# Side-chain edits at a nanobody interface with a LAGLIDADG protein

Target, a bacterial homing endonuclease LAGLIDADG domain-containing protein (possibly one domain of it): MAIIRNAETIEAAKTLLRSYYERNGCIRFRQDQPEKGRLGGVELRFIVGNMNERREVSNALKVLSIPHGRVYRKQPTRRQWVVPLYTRVNIVRLLQLVQPENHENLLQRIQEIIKRKSKSESKLLDQN

Starting design, a 125-residue nanobody: QVQLVESGGGSVQAGGSLRLSCAASGRTSSITWVAWFRQAPGKERENVAVIFWSSGNAYYAESVKGRFTISRDNAKNTVYLQMNSLKPEDTAVYYCAAIEIDSGDGPTAPVKIYWGQGTQVTVSS

The two are predicted to dock like this:
């Protein structure tokens, strides 16, 4: 009977995702729009060029138990797709596990967004 | 089921090279990744390199990057680890592992791991 050893498979997934993110990953921070009552958000993107790369990234994320959003085409005329992470919890988890270059600064920025959204939610509850 | 047989281990002086082989048999079409791990005496097993079975794309741990190369030969169902510029710190039992990932629609993917028997690499100073 093959024994599933999550620790070893997890380490292999981290190796794969760190290398991939450093070549083809990015984080997008949206600016606040306080005049429209919107606080900025965050999206982590893996840019993939073919179905093999899509499967490689998706499989590694599933091994780490990190769900991703629907894969979408970056532009209609280019063979590039995005494997996105939309939730701050999942983006933080990825950055902590994989630790790509500059991850500490990225984590700090995301924590600041979390604090701003928490304050906004507290004000809403006080009005009710 | 997948069976793996490693070969190519041995003793070499620092600065030397060895090439490890991992021959796969059985239901090899189900393999998603092949990975090399190593375990030195008194240490935990660590991942050295990963190759994606279908694409041949390869990924490396920082400790071996630039010195080791993982590759495959699809015709022989065999994965290789070319180890160059060997150091005494590379002394370990090396294991290949075939990893099946069941990537259904769920939020997680079950995995199965098949291990080879291991092959000893000894690097003397």
């Amino acid at each position: 009977m093959a024994i599933i050893r999550n620790a070893e498979t997890i380490e292999a997934a981290k190796t794969l995702l760190r290398s991939y993110y450093e070549r083809n990953g990015c984080i997008r921070f949206r600016q606040d729009q306080p005049e429209k009552g919107r606080l900025g958000g965050v999206e982590l993107r893996f840019i993939v060029g073919n179905m093999n790369e899509r499967r490689e990234v998706s499989n590694a994320l599933k091994v780490l138990s990190i769900p991703h959003g629907r894969v979408y085409r970056k532009q209609p005329t280019r063979r590039q797709w995005v494997v996105p992470l939309y939730t701050r919890v999942n983006i933080v988890r990825l950055l902590q596990l994989v630790q790509p270059e500059n991850h500490e600064n990225l984590l700090q920025r995301i924590q600041e967004i979390i604090k701003r959204k928490s304050k906004s939610e507290s004000k809403l509850l006080d009005q009710n | 089921q997948v069976q793996l047989v490693e070969s190519g281990g041995g003793s070499v002086q620092a600065g030397g090279s060895l090439r490890l082989s991992c021959a796969a048999s059985g239901r090899t079409s189900s393999i998603t990744w092949v990975a090399w791990f190593r375990q030195a005496p008194g240490k935990e097993r660590e991942n050295v390199a990963v190759i994606f079975w279908s694409s041949g794309n390869a990924y490396y741990a920082e400790s071996v990057k630039g010195r080791f190369t993982i590759s495959r030969d699809n015709a022989k169902n065999t994965v290789y680890l070319q180890m160059n510029s060997l150091k005494p710190e590379d002394t370990a039992v090396y294991y290949c592992a075939a990893i099946e990932i069941d990537s259904g629609d769920g939020p997680t993917a079950p995995v199965k791991i098949y291990w080879g028997q291991g092959t000893q690499v000894t690097v003397s100073s």

The site comprised a loop near the target's N-terminus (I3 to N6), a helical stretch from E8 to R23, and another from N52 to V63, followed by S65. Residues are numbered sequentially along each chain, without an antibody numbering scheme. All structures and outcomes here were computed, and none was tested experimentally.

## The CDR2 base and the CDR3 loop

The first design combined V50T in CDR2 with T108N in CDR3. Binder V50 had rested against target A12, while T108 had only grazed target K62 and S65. The variant's predicted affinity was far lower than that of the starting design, and it could not be placed reliably on the target. A hydroxyl may be poorly tolerated against the methyl group of A12, although the two edits were not tested separately.

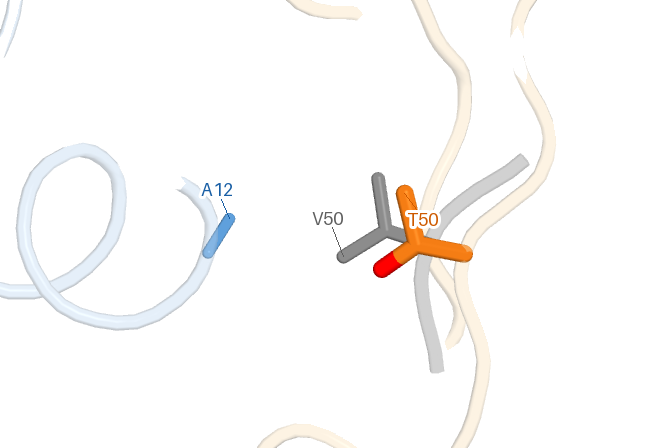
Position 50 in the V50T edit beside target A12, with the old side chain gray, the new one orange and target residues blue. Only one of the repeated predictions is pictured each time, with dashes for its possible hydrogen bonds; only those that persist from model to model count as bonds in the text.

G106S added a side chain where the binder's CDR3 had brushed target K62. Carrying it, the binder probably bound about as well as the starting design. S106 remained marginal to K62, and new contacts from binder I99 and I113 to target T9 brought no evident benefit. The edit was not kept.

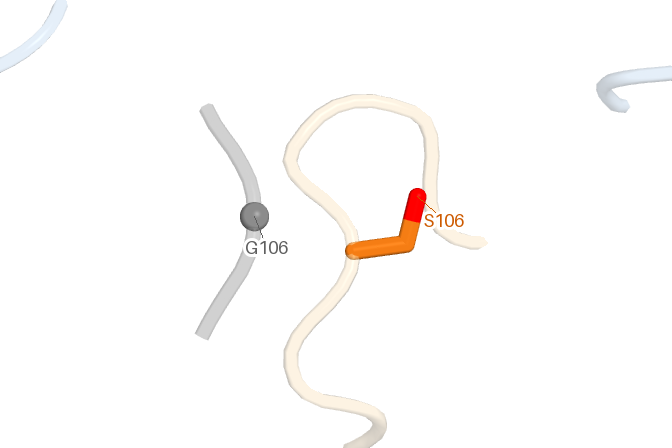
The G106S edit, with no target residue close enough to be drawn.

S103A and P107R were made together in CDR3. Binder S103 had lightly touched target N59 and K62, and P107 had lightly touched K62. Modelled engagement of the target strengthened, and this became the best design so far. The backbone of A103 formed a hydrogen bond to K62, R107 stayed peripheral, and binder K112 reached target A2. Removing the proline or the hydroxyl may have let the loop settle against K62, but neither edit can be credited alone.

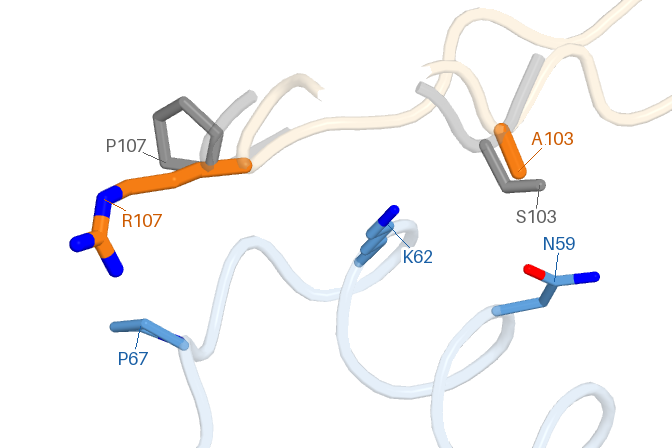
The S103A and P107R edits with target N59, K62 and P67.

V111I enlarged a CDR3 residue that had lain against target T9 and shared a backbone hydrogen bond with target I4. Predicted affinity fell far below that of the best design so far. I111 touched T9 and V63, but the bond to I4 disappeared, as did the backbone bonds from binder A103 and G104 to target K62. The extra carbon may have pushed the loop out of position.

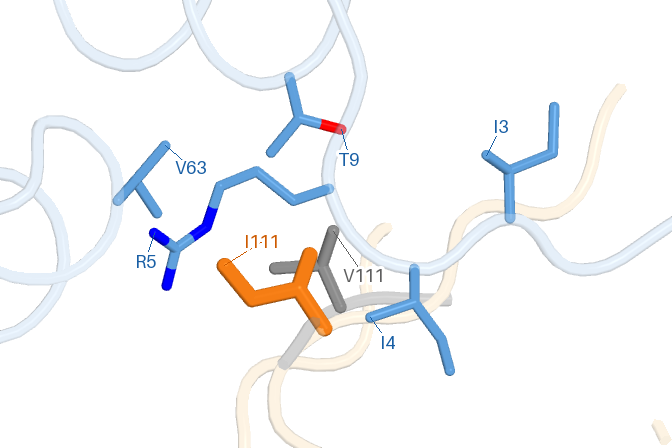
The V111I edit with target I3, I4, R5, T9 and V63.

I101V shortened a CDR3 side chain that had leaned on target N59 and V63. With this edit, the binder was probably no different in strength from the best design so far, which was retained. V101 only skimmed those residues, while binder W33 gained contact with target V63 and lost it with L16. This shift may have offset the smaller side chain.

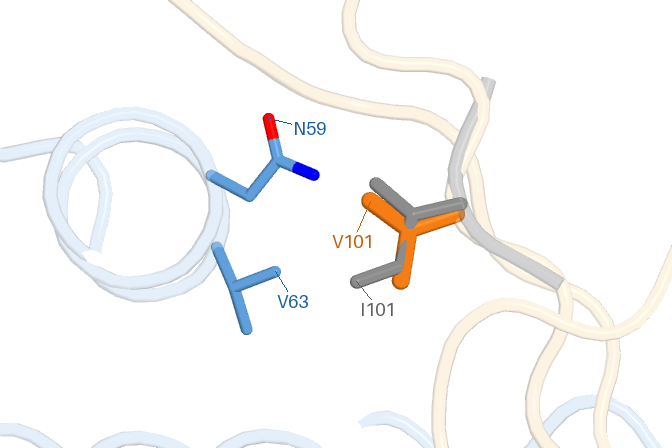
The I101V edit with target N59 and V63.

## The CDR2 face and CDR3 position 111

Y59W replaced a CDR2 tyrosine that had lain across target L16, S19 and Y20 and hydrogen-bonded to target E56. Modelled engagement weakened sharply relative to the best design so far, and no dependable binding arrangement emerged. Tyrosine bridged the two helical stretches, with its ring on one and its hydroxyl on the other. The bulkier tryptophan lacks that hydroxyl and probably could not fill both roles.

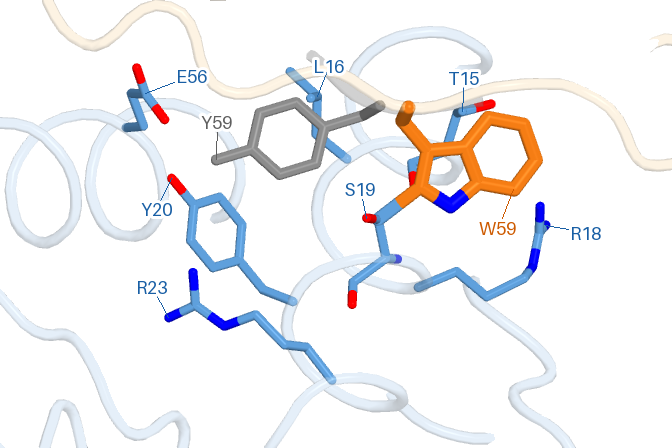
The Y59W edit with nearby target residues, including L16, S19, Y20 and E56.

V111T introduced a polar group at the valine that had contacted target T9 and the backbone of I4. The variant had higher predicted affinity and became the best design so far. T111 kept the T9 contact, binder E62 met target R18, and binder T108 met target S65, while K112 left target A2. The I4 bond was absent here too, so its loss alone is unlikely to explain the isoleucine result. Threonine preserves the size of valine and may better suit the partly polar surroundings of T9.

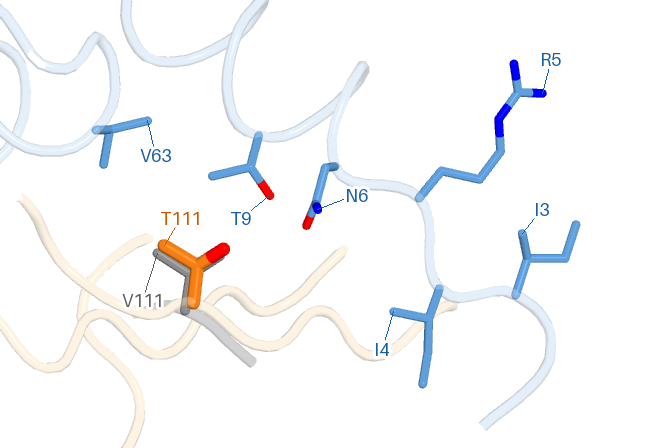
The V111T edit with target I3, I4, R5, N6, T9 and V63.

N57A in CDR2 was paired with R107S in CDR3. Binder N57 had touched and hydrogen-bonded to target E56, whereas R107 had only fringed K62 and P67. Carrying both edits, the binder was predicted to be much weaker than the best design so far, and its placement became uncertain. Losing the amide that donated to E56 is the likelier cause, though the pairing left this unproven.

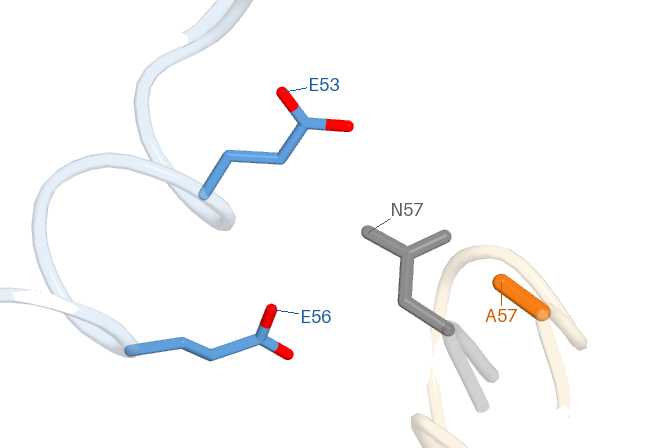
The N57A edit with target E53 and E56.

F52T exchanged a CDR2 phenylalanine that had pressed against target E56. Computed engagement intensified, making this the best design so far. T52 maintained the contact and added a hydrogen bond to E56, joining binder S55, N57 and Y59 around that residue. A compact hydroxyl donor probably suited the carboxylate better than a nonpolar ring did.

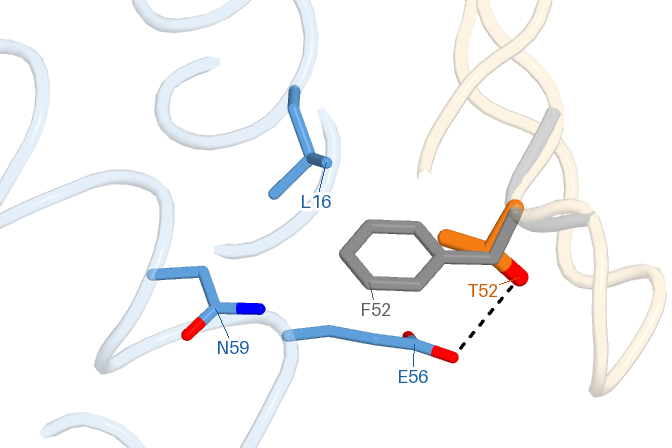
The F52T edit with target L16, E56 and N59.

V50P altered the CDR2 valine, which by then sat against target A12 and T15. The variant's predicted affinity was far lower than that of the best design so far, with no trustworthy placement on the target. Proline removes a backbone NH and may have distorted the strand. Together with the earlier design containing V50T, this suggested that the position needs both a nonpolar surface and a regular backbone.

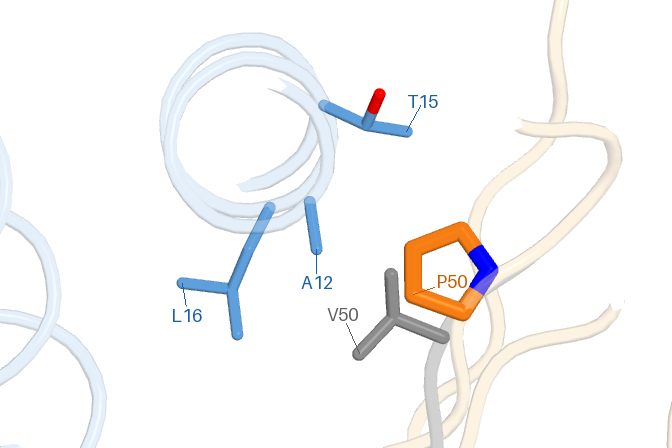
The V50P edit with target A12, T15 and L16.

## The CDR3 rim and the surroundings of E56

D105F replaced a CDR3 aspartate that had made glancing contact with target K62. The binder carrying it was probably about as strong as the best design so far, and the edit was set aside. F105 found no lasting partner on the target, suggesting that neither the charge nor the ring contributed much there.

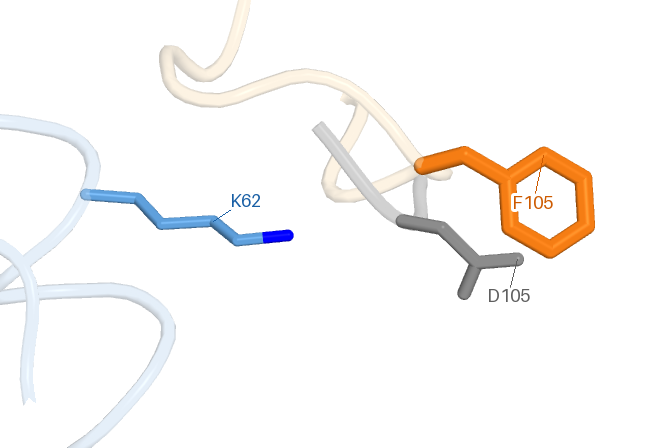
The D105F edit with target K62.

D102R reversed the charge of a CDR3 residue that had no persistent contact with the target. Modelled engagement was essentially unchanged, so the best design so far stood. R102 likewise stayed free of the target, probably facing solvent.

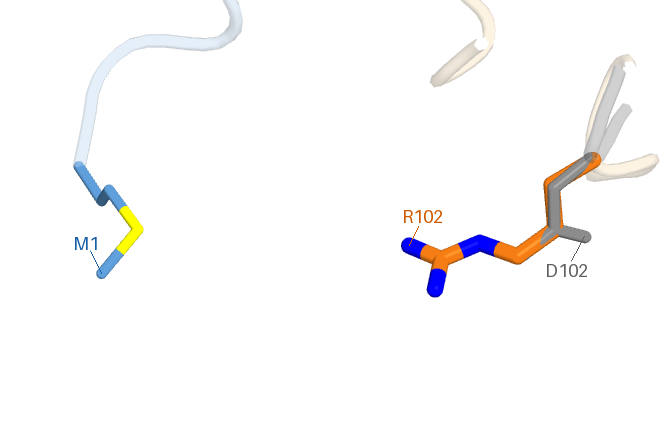
The D102R edit with target M1.

T52R in CDR2 was combined with E100Y in CDR3. Binder T52 had hydrogen-bonded to target E56, and E100 had lacked a regular target partner. Predicted affinity was lower than that of the best design so far. R52 formed a salt bridge with E56, binder W33 gained a hydrogen bond to E56, and binder Y59 gained one to target Y20. However, binder S55 and N57 lost their bonds to E56, and S55 left target N52. The long arginine may have displaced these short donors, although an effect of Y100, which stayed off the target, could not be excluded.

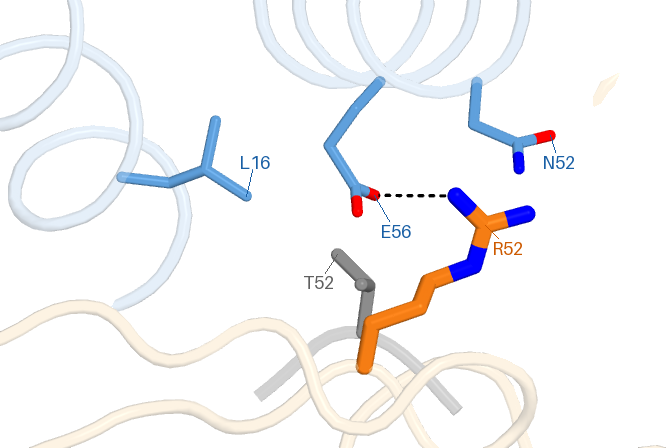
The T52R edit with target L16, N52 and E56.

R107T shortened the CDR3 arginine that had just reached target K62. With threonine there, the binder was expected to match the best design so far, and the edit was not adopted. T107 rested on target P67, apparently too peripheral a contact to matter.

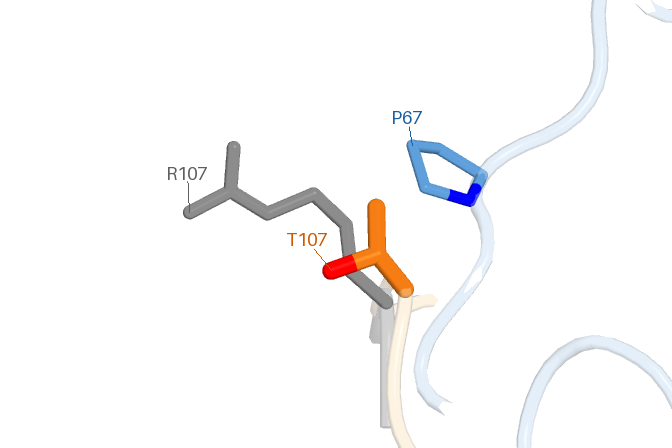
The R107T edit with target P67.

R107Y placed an aromatic ring at the same position near target K62. Computed engagement again held level with the best design so far, and arginine was retained. Y107 lay against target P67, and binder Y59 gained contact with target R23. The tolerance of position 107 supported the inference that N57A had driven the loss in the design containing R107S.

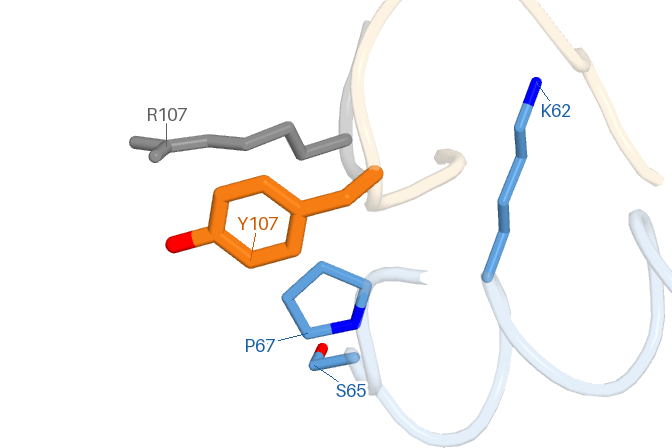
The R107Y edit with target K62, S65 and P67.

## The resulting interface

The best design overall carried F52T, S103A, P107R and V111T. It had a confidently modelled interface and was predicted to bind far better than the starting design.

Final sequence: QVQLVESGGGSVQAGGSLRLSCAASGRTSSITWVAWFRQAPGKERENVAVITWSSGNAYYAESVKGRFTISRDNAKNTVYLQMNSLKPEDTAVYYCAAIEIDAGDGRTAPTKIYWGQGTQVTVSS

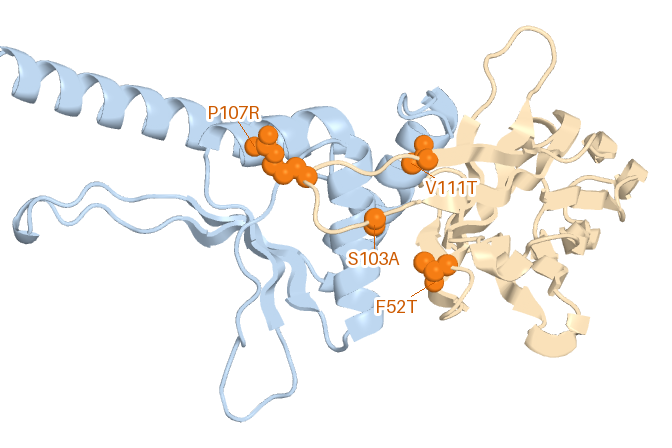
The whole final complex, with the target pale blue, the binder pale orange and side chains that differ from the start as orange spheres.

The predictions favored surrounding target E56 with neutral hydrogen-bond donors, supplied by binder T52, S55, N57 and Y59. Beside this cluster, they favored valine at binder position 50 against target A12 and T15, and tyrosine at 59 across L16, S19 and Y20. Binder W33 covered target A12, A13, L16 and A60, and framework residues F37, R45, N47 and W115 met E8 to T15, but none of these was varied.

In CDR3, the predictions favored a compact threonine at 111 against target T9 and a loop backbone able to hydrogen-bond to target K62. Position 101 accepted isoleucine or valine, and 102, 105, 106 and 107 tolerated the single edits tried. They disfavored added bulk at 59 or 111 and proline at 50. Less certainly, because the edits came in pairs, they also disfavored a polar residue at 50, removal of the donor at 57, and arginine at 52, even with its salt bridge.